User: The target is a fungal thiamine-binding protein domain-containing protein, with this sequence: MVCTLPCLADVCVIPIGTGSASVSDEVTLVTRLAQQSPLHTVLHSAGTTIEGPWNEVMELIGQFHEALHKSGVVRIQSDIRVGTRTDKSQSPEDKVNIVKKKLAQAQNE

The starting binder is an antibody Fv: VH: EVQLVQSGAEVKKPGSSVKVSCKASGGTLNNDAVSWVRQAPGQGLEWMGGIVFIFAVTNYAQKFQGRVTITADESTSTAYMELSSLRSEDTAVYYCARGDTQLNAFASWGQGTLVTVSS VL: NFMLTQPHSVSESPGKTVTISCTRSSGSGVLYYVYWYQQRPGSAPTTVIYRNDKRLSGVPDRFSGSIDSSSNSASLTISGLKTEDEADYYCQSNIFKLKSRVFGGGTKLTVL

The predicted pose of the binder on its target:
Amino acid sequence: MVCTLPCLADVCVIPIGTGSASVSDEVTLVTRLAQQSPLHTVLHSAGTTIEGPWNEVMELIGQFHEALHKSGVVRIQSDIRVGTRTDKSQSPEDKVNIVKKKLAQAQNE
Amino acid sequence: EVQLVQSGAEVKKPGSSVKVSCKASGGTLNNDAVSWVRQAPGQGLEWMGGIVFIFAVTNYAQKFQGRVTITADESTSTAYMELSSLRSEDTAVYYCARGDTQLNAFASWGQGTLVTVSS
Amino acid sequence: NFMLTQPHSVSESPGKTVTISCTRSSGSGVLYYVYWYQQRPGSAPTTVIYRNDKRLSGVPDRFSGSIDSSSNSASLTISGLKTEDEADYYCQSNIFKLKSRVFGGGTKLTVL
Repeated sequence: MVCTLPCLADVCVIPIGTGSASVSDEVTLVTRLAQQSPLHTVLHSAGTTIEGPWNEVMELIGQFHEALHKSGVVRIQSDIRVGTRTDKSQSPEDKVNIVKKKLAQAQNE
Repeated sequence: EVQLVQSGAEVKKPGSSVKVSCKASGGTLNNDAVSWVRQAPGQGLEWMGGIVFIFAVTNYAQKFQGRVTITADESTSTAYMELSSLRSEDTAVYYCARGDTQLNAFASWGQGTLVTVSS
Repeated sequence: NFMLTQPHSVSESPGKTVTISCTRSSGSGVLYYVYWYQQRPGSAPTTVIYRNDKRLSGVPDRFSGSIDSSSNSASLTISGLKTEDEADYYCQSNIFKLKSRVFGGGTKLTVL
């Protein structure tokens, strides 16, 4: 049975052993795959946030690794944080919006 | 805020091609995607394909693979959809829609372009 | 691949509540990322709901969306119906493997 649990993943893909200016090529490749995906993705300075069903999110992360290996990267490590909850939906924007709302409430004395 | 303005209606013969433009006004499409959606008379909406502007990455619906080409011109903030080997069944209104990548949603729609295929 | 099924038409009186269903055909996979569009006669579609339950800016809060993954269905609910809500409504979802979008057949809402 395929796991379709809604999740929010933050992933940083770390190519190992390249040591060249071609890091921009690796970031571009991963970014292209994220933008081509119908999953909700948000690119940021520390990596990529991906929201969707568990199996699809993990498949996309796997595709990042496959594409980089095909391009000649021999070793890759990814740092991945995955959150799930069952009481309501979540998105990358919800976390920021909640903080902004709390900051606005504090300013109202 | 960003408005999409499409090219005017066209009448085409079977076997020919049509190229519809979709130009952003009041902003740019650089961080966005553009999808093309058509609607035959009295029928529902049908997704044809789309393009992510910054990387020129395209996806096409399987039904249109080989007949549709979607391109982008970043300097003019204009997307294009070209449909070849036209048939009478291709008579439809063709819409472009701006996909806001931050929302992962169509944030705005063009006014539509009627393409009529008849002899 | 899959189809999205909507009722052909629904009707209800001003001030009442209507719910429009969107059901994915059976098969493997789960309905995820459902969108809802409104199209008035002679006009382009406009986005009402994105990613299941989020309203696009400017959409009244009487429009709401929901998804039930266990039944592979989604719903658009419009409360406090107004005559201006009379339109065609389309649901849309994704085929992740094909990186494609699929629309439902549309529902004509009549407000009597």

Where is the site?

Advisor: It spans the helix carrying R32, Q35 and Q36, the adjoining P38, L39 and H40, strand residues E51 to P53, and the helix carrying E56. Target residues have no prefix, H: and L: mark the binder's heavy and light chains, and numbering is sequential along each chain. All structures and binding outcomes here are computed, not measured.

User: L:Y32 rests on P6, G52 and P53, L:Y33 rests on L39, H40 and E51, and both hydrogen-bond to E51. How does L:Y32R/L:Y33P affect the thermodynamic favourability of binding?

Advisor: It is predicted to fall sharply, and no reliable pose emerges. Losing two aromatic rings probably strips away packing, though the edits cannot be judged separately. The start remains the template, meaning the best design so far.

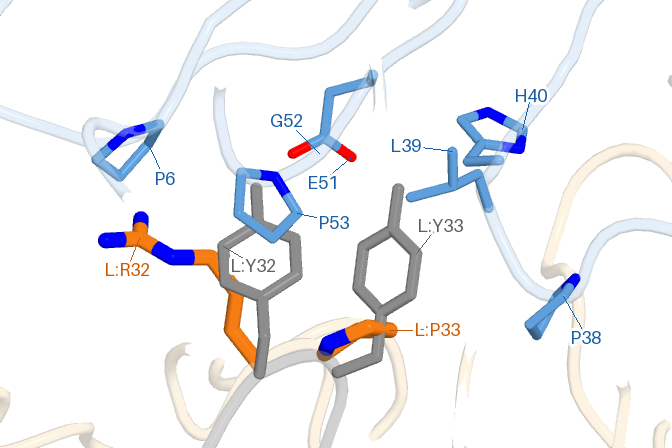
L:Y32R/L:Y33P laid onto the earlier pose, with old side chains gray, new ones orange, and target residues including H40, E51 and P53 blue. Each close-up shows one of several predicted models, with close polar atoms joined by dashes; the text counts only contacts that most of the models share.

User: L:Y33 also hydrogen-bonds to the backbones of H40 and E51. Does L:Y33L compromise binding relative to the template?

Advisor: No, it's a predicted improvement, and this variant becomes the template. Leucine keeps the contacts with L39 and H40 without those hydrogen bonds, while H:F55 gains contact with R32 and H:T101 with Q35. This spot may suit a side chain without a polar tip.

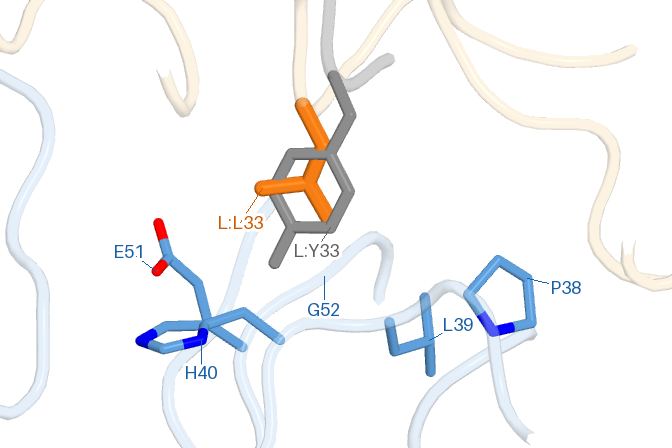
L:Y33L beside L39, H40 and E51.

User: L:D53, in CDR-L2, hydrogen-bonds to S89. What's the likely effect of L:D53K?

Advisor: Likely a large loss in binding, so aspartate stays. The variant cannot be placed with confidence. Lysine cannot accept a hydrogen bond and reverses the charge near L:R51, either of which might matter.

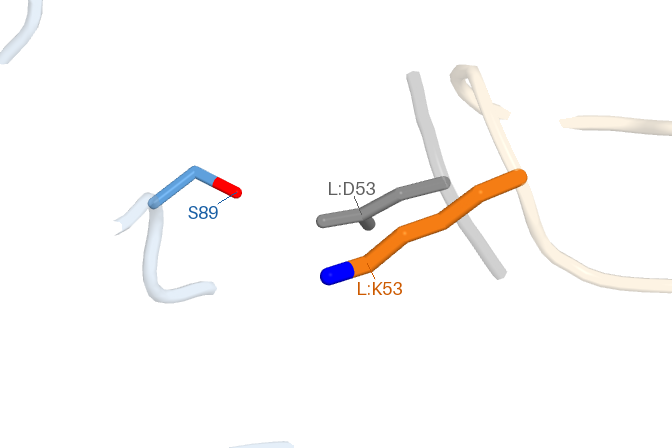
L:D53K beside S89.

User: L:L33 touches L39 and H40, while L:N94 touches P38 and hydrogen-bonds to its backbone. How does L:L33F/L:N94S affect the favourability of binding?

Advisor: It goes up in the prediction, and both edits enter the template. Phenylalanine extends the contact to E51 and G52, while serine still touches P38 without the hydrogen bond. The broader nonpolar ring plausibly fits better, but neither edit can take sole credit.

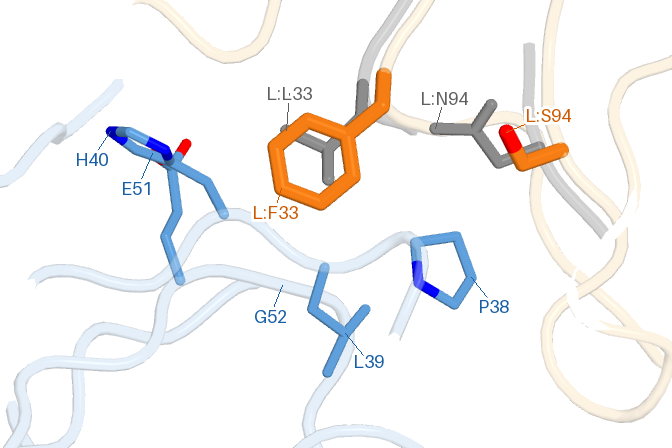
L:L33F/L:N94S with P38, L39, H40, E51 and G52.

User: L:F96, in CDR-L3, lies against P38, L39, E56, E59 and L60. Does L:F96V compromise binding?

Advisor: Yes, predicted binding suffers badly, and the template stands. Valine reaches the same residues and its backbone hydrogen-bonds to E56 and Q63, but the pose shifts, and H:V57 and H:N59 lose interactions with Q36. The binder may have to move to seat the smaller side chain.

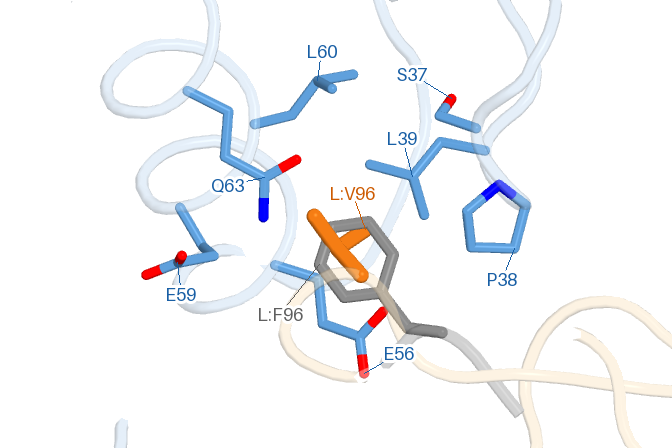
L:F96V with P38, L39, E56, L60 and Q63.

User: L:F33, in CDR-L1, covers L39, H40, E51 and G52. What's the likely effect of L:F33D?

Advisor: A large loss is expected, so the edit is dropped. Aspartate only grazes H40, and the binder shifts. A short, charged group probably covers L39 poorly and may be repelled by E51.

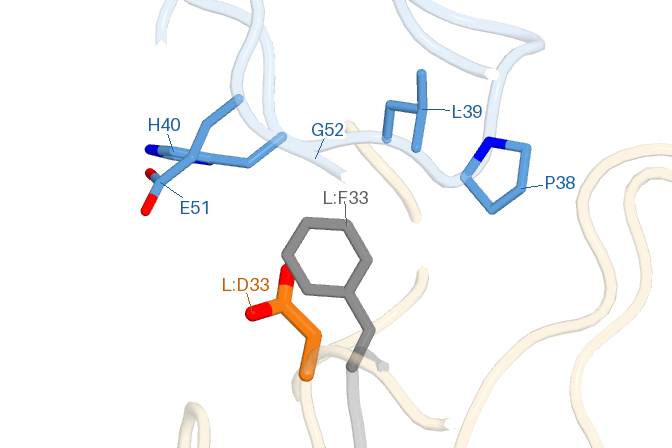
L:F33D near L39, H40 and E51.

User: L:R51 leans on H40, hydrogen-bonds to it and forms a salt bridge with E93. What happens to the favourability of binding with L:R51S?

Advisor: It drops steeply in the model, so arginine stays. Serine makes no lasting target contact, and the pose moves. It presumably lacks the reach and positive charge that this acidic neighbourhood rewards.

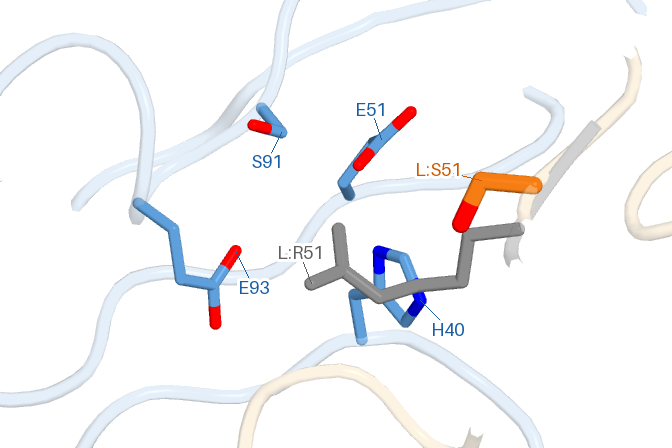
L:R51S with the target's H40, E51 and E93.

User: Given the contacts of L:F33 with L39, H40, E51 and G52, does L:F33H compromise binding?

Advisor: Yes, modelled binding weakens, and the template is unchanged. Histidine touches and hydrogen-bonds to E51 but gives up the other three residues. The polar bond apparently fails to repay the lost packing.

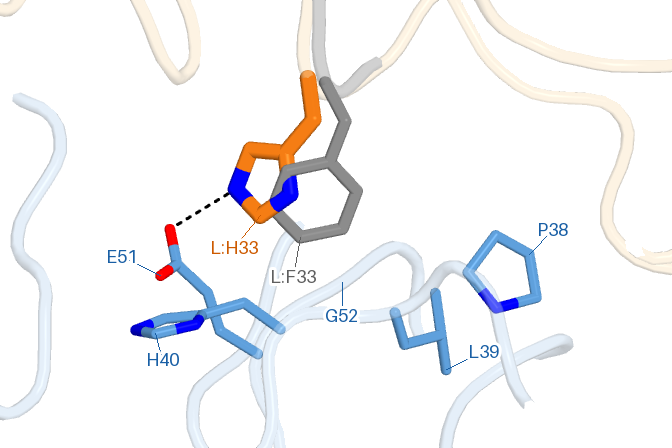
L:F33H near L39, H40, E51 and G52.

User: What's the likely effect of L:F33Y, which adds a hydroxyl to the ring covering that same patch?

Advisor: Likely a large loss, so phenylalanine stays. Tyrosine touches H40 and hydrogen-bonds to E51 but leaves L39 and G52, and L:R51 loses its hydrogen bond to H40. Accommodating the hydroxyl may displace the ring, consistent with leucine outranking tyrosine earlier.

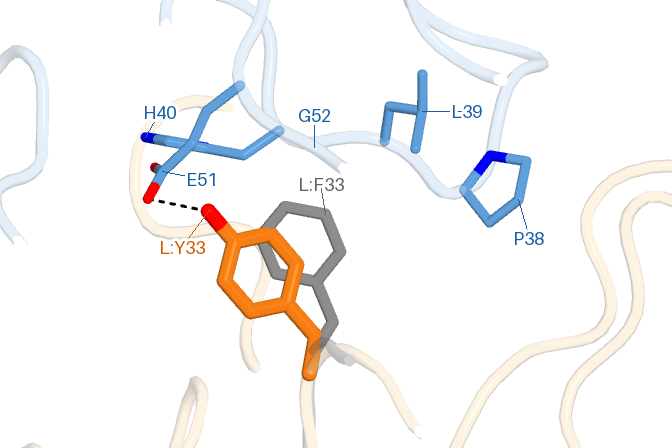
L:F33Y beside L39, H40, E51 and G52.

User: L:Y32 sits against P6, E51, G52 and P53 and hydrogen-bonds to E51. How does L:Y32S affect the favourability of binding?

Advisor: It is computed to go down, and the template keeps tyrosine. Serine retains only P53, probably because it is too small to span these strand residues.

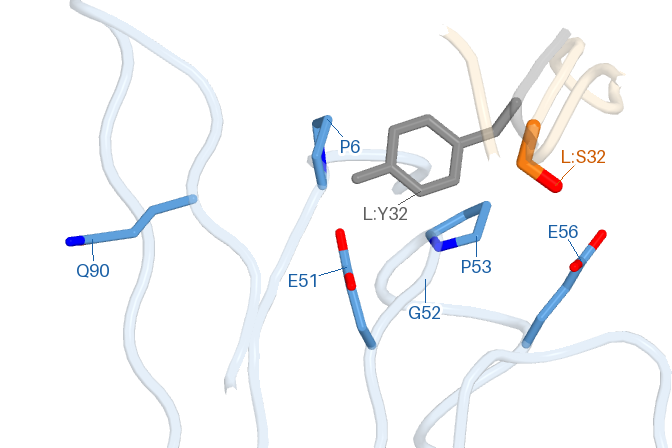
L:Y32S with P6, E51, G52 and P53.

User: H:A107, in CDR-H3, has no stable contact with the target. Does H:A107G compromise binding?

Advisor: Yes, severely in the prediction, so alanine stays. Glycine makes no stable contact either. Elsewhere, hydrogen bonds form to T41 and P38 while one to Q36 disappears. These contacts don't explain the loss, though glycine might loosen the loop.

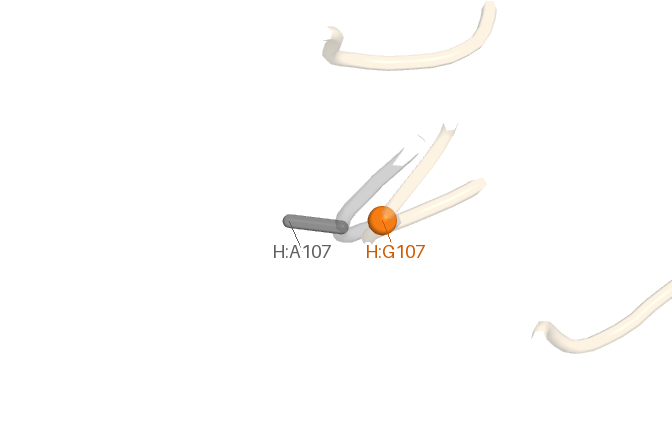
H:A107G, with no target residue close enough to draw.

User: H:G99, in the same loop, also lacks a stable target contact. What's the likely effect of H:G99R?

Advisor: Likely a gain in binding, and this variant becomes the template. Arginine hydrogen-bonds to the backbone of Q35, and H:N104 gains bonds to the backbones of P38 and L39, although H:F55 leaves T31. The long side chain may anchor the loop against the helix.

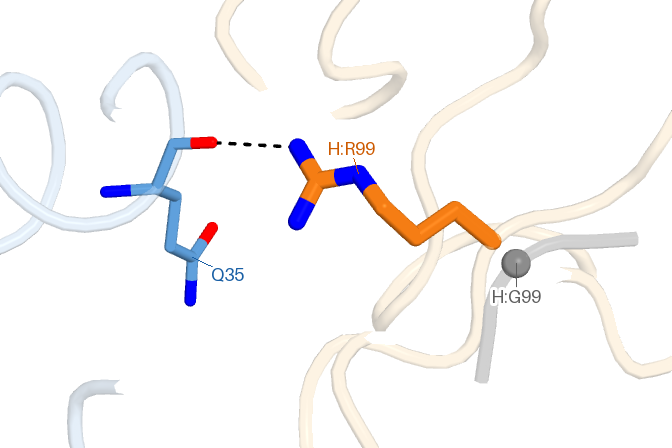
H:G99R beside Q35.

User: L:F96 still meets P38, L39, E56, E59 and L60. How does L:F96V affect the favourability of binding on this template?

Advisor: It is predicted to fall, so the edit is set aside. Valine keeps those neighbours and adds a backbone hydrogen bond to E56, but H:N104 loses contact with H40 and L:R51 loses its salt bridge to E93. Again, a smaller residue here seems to cost contacts elsewhere.

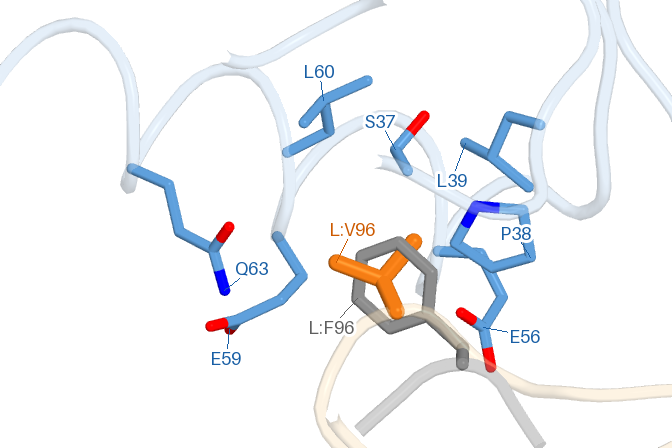
L:F96V among P38, L39, E56, E59 and L60.

User: H:R99 bonds to the Q35 backbone, and L:F96 covers those same five residues. Does H:R99Q/L:F96H compromise binding?

Advisor: Yes, computed binding is far weaker, and neither edit is kept. Glutamine has no steady partner, histidine touches only L39 and E56, and H:T101 loses Q35. Both edits may contribute, but this variant cannot separate them.

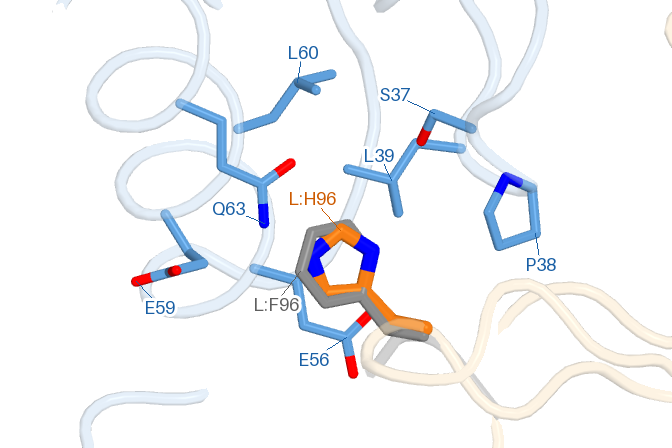
The L:F96H edit near P38, L39, E56 and L60.

User: What's the likely effect of L:F96H alone, replacing the ring that meets P38, L39, E56, E59 and L60?

Advisor: Likely a loss, leaving the template as it is. Histidine again reaches only L39 and E56, suggesting that a smaller, more polar ring covers the patch poorly. The paired variant's larger predicted loss implies that removing H:R99 also hurts.

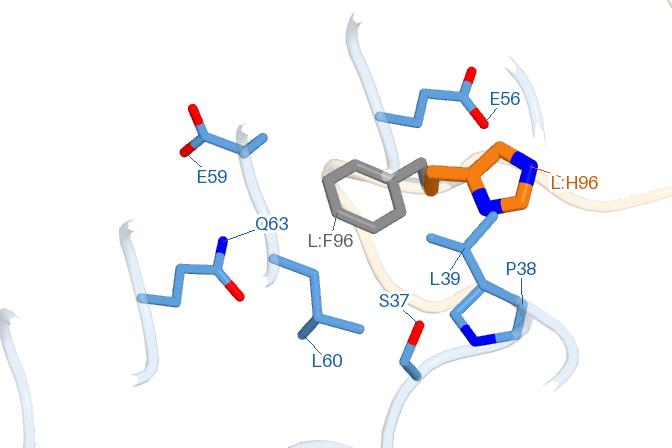
L:F96H with P38, L39, E56, E59 and L60.

User: Which design ranks best overall, and what does this target want from a binder?

Advisor: The best carries H:G99R/L:Y33F/L:N94S and is predicted to bind far better than the start, with a confidently modelled interface. Its sequence is: VH: EVQLVQSGAEVKKPGSSVKVSCKASGGTLNNDAVSWVRQAPGQGLEWMGGIVFIFAVTNYAQKFQGRVTITADESTSTAYMELSSLRSEDTAVYYCARRDTQLNAFASWGQGTLVTVSS VL: NFMLTQPHSVSESPGKTVTISCTRSSGSGVLYFVYWYQQRPGSAPTTVIYRNDKRLSGVPDRFSGSIDSSSNSASLTISGLKTEDEADYYCQSSIFKLKSRVFGGGTKLTVL

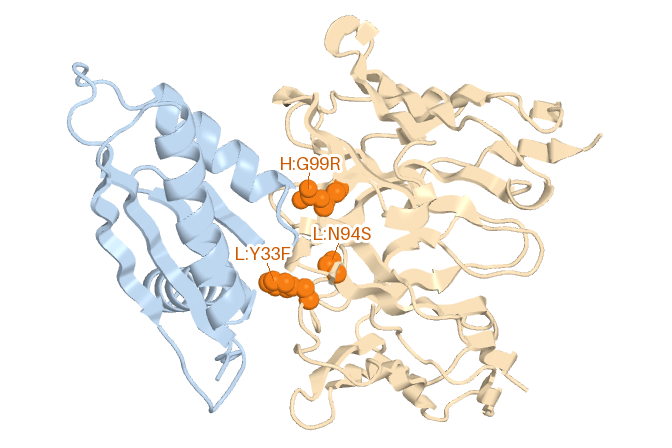
The whole final complex, with the target pale blue, the binder pale orange, and side chains that differ from the start as orange spheres.

The predictions favour three aromatic residues on the light chain: L:Y32 across P6, G52 and P53, L:F33 over L39 and H40, and L:F96 between P38 and the E56 helix. They also favour the long, positive L:R51 beside H40, E51 and E93, and aspartate over lysine at L:53. Serine fits at L:94, though its own contribution is unresolved.

On the heavy chain, they favour a long hydrogen-bond donor, H:R99, reaching the Q35 backbone. H:N104 bonds to the backbones of P38 and L39, and the nonpolar H:V52, H:F55 and H:V57 line the R32 helix, although no variant tests these four.

The predictions argue against polar or charged groups at L:33, smaller side chains at L:32, L:51 or L:96, and glycine at H:107. At L:33 especially, they favour broad nonpolar packing over an added hydrogen bond.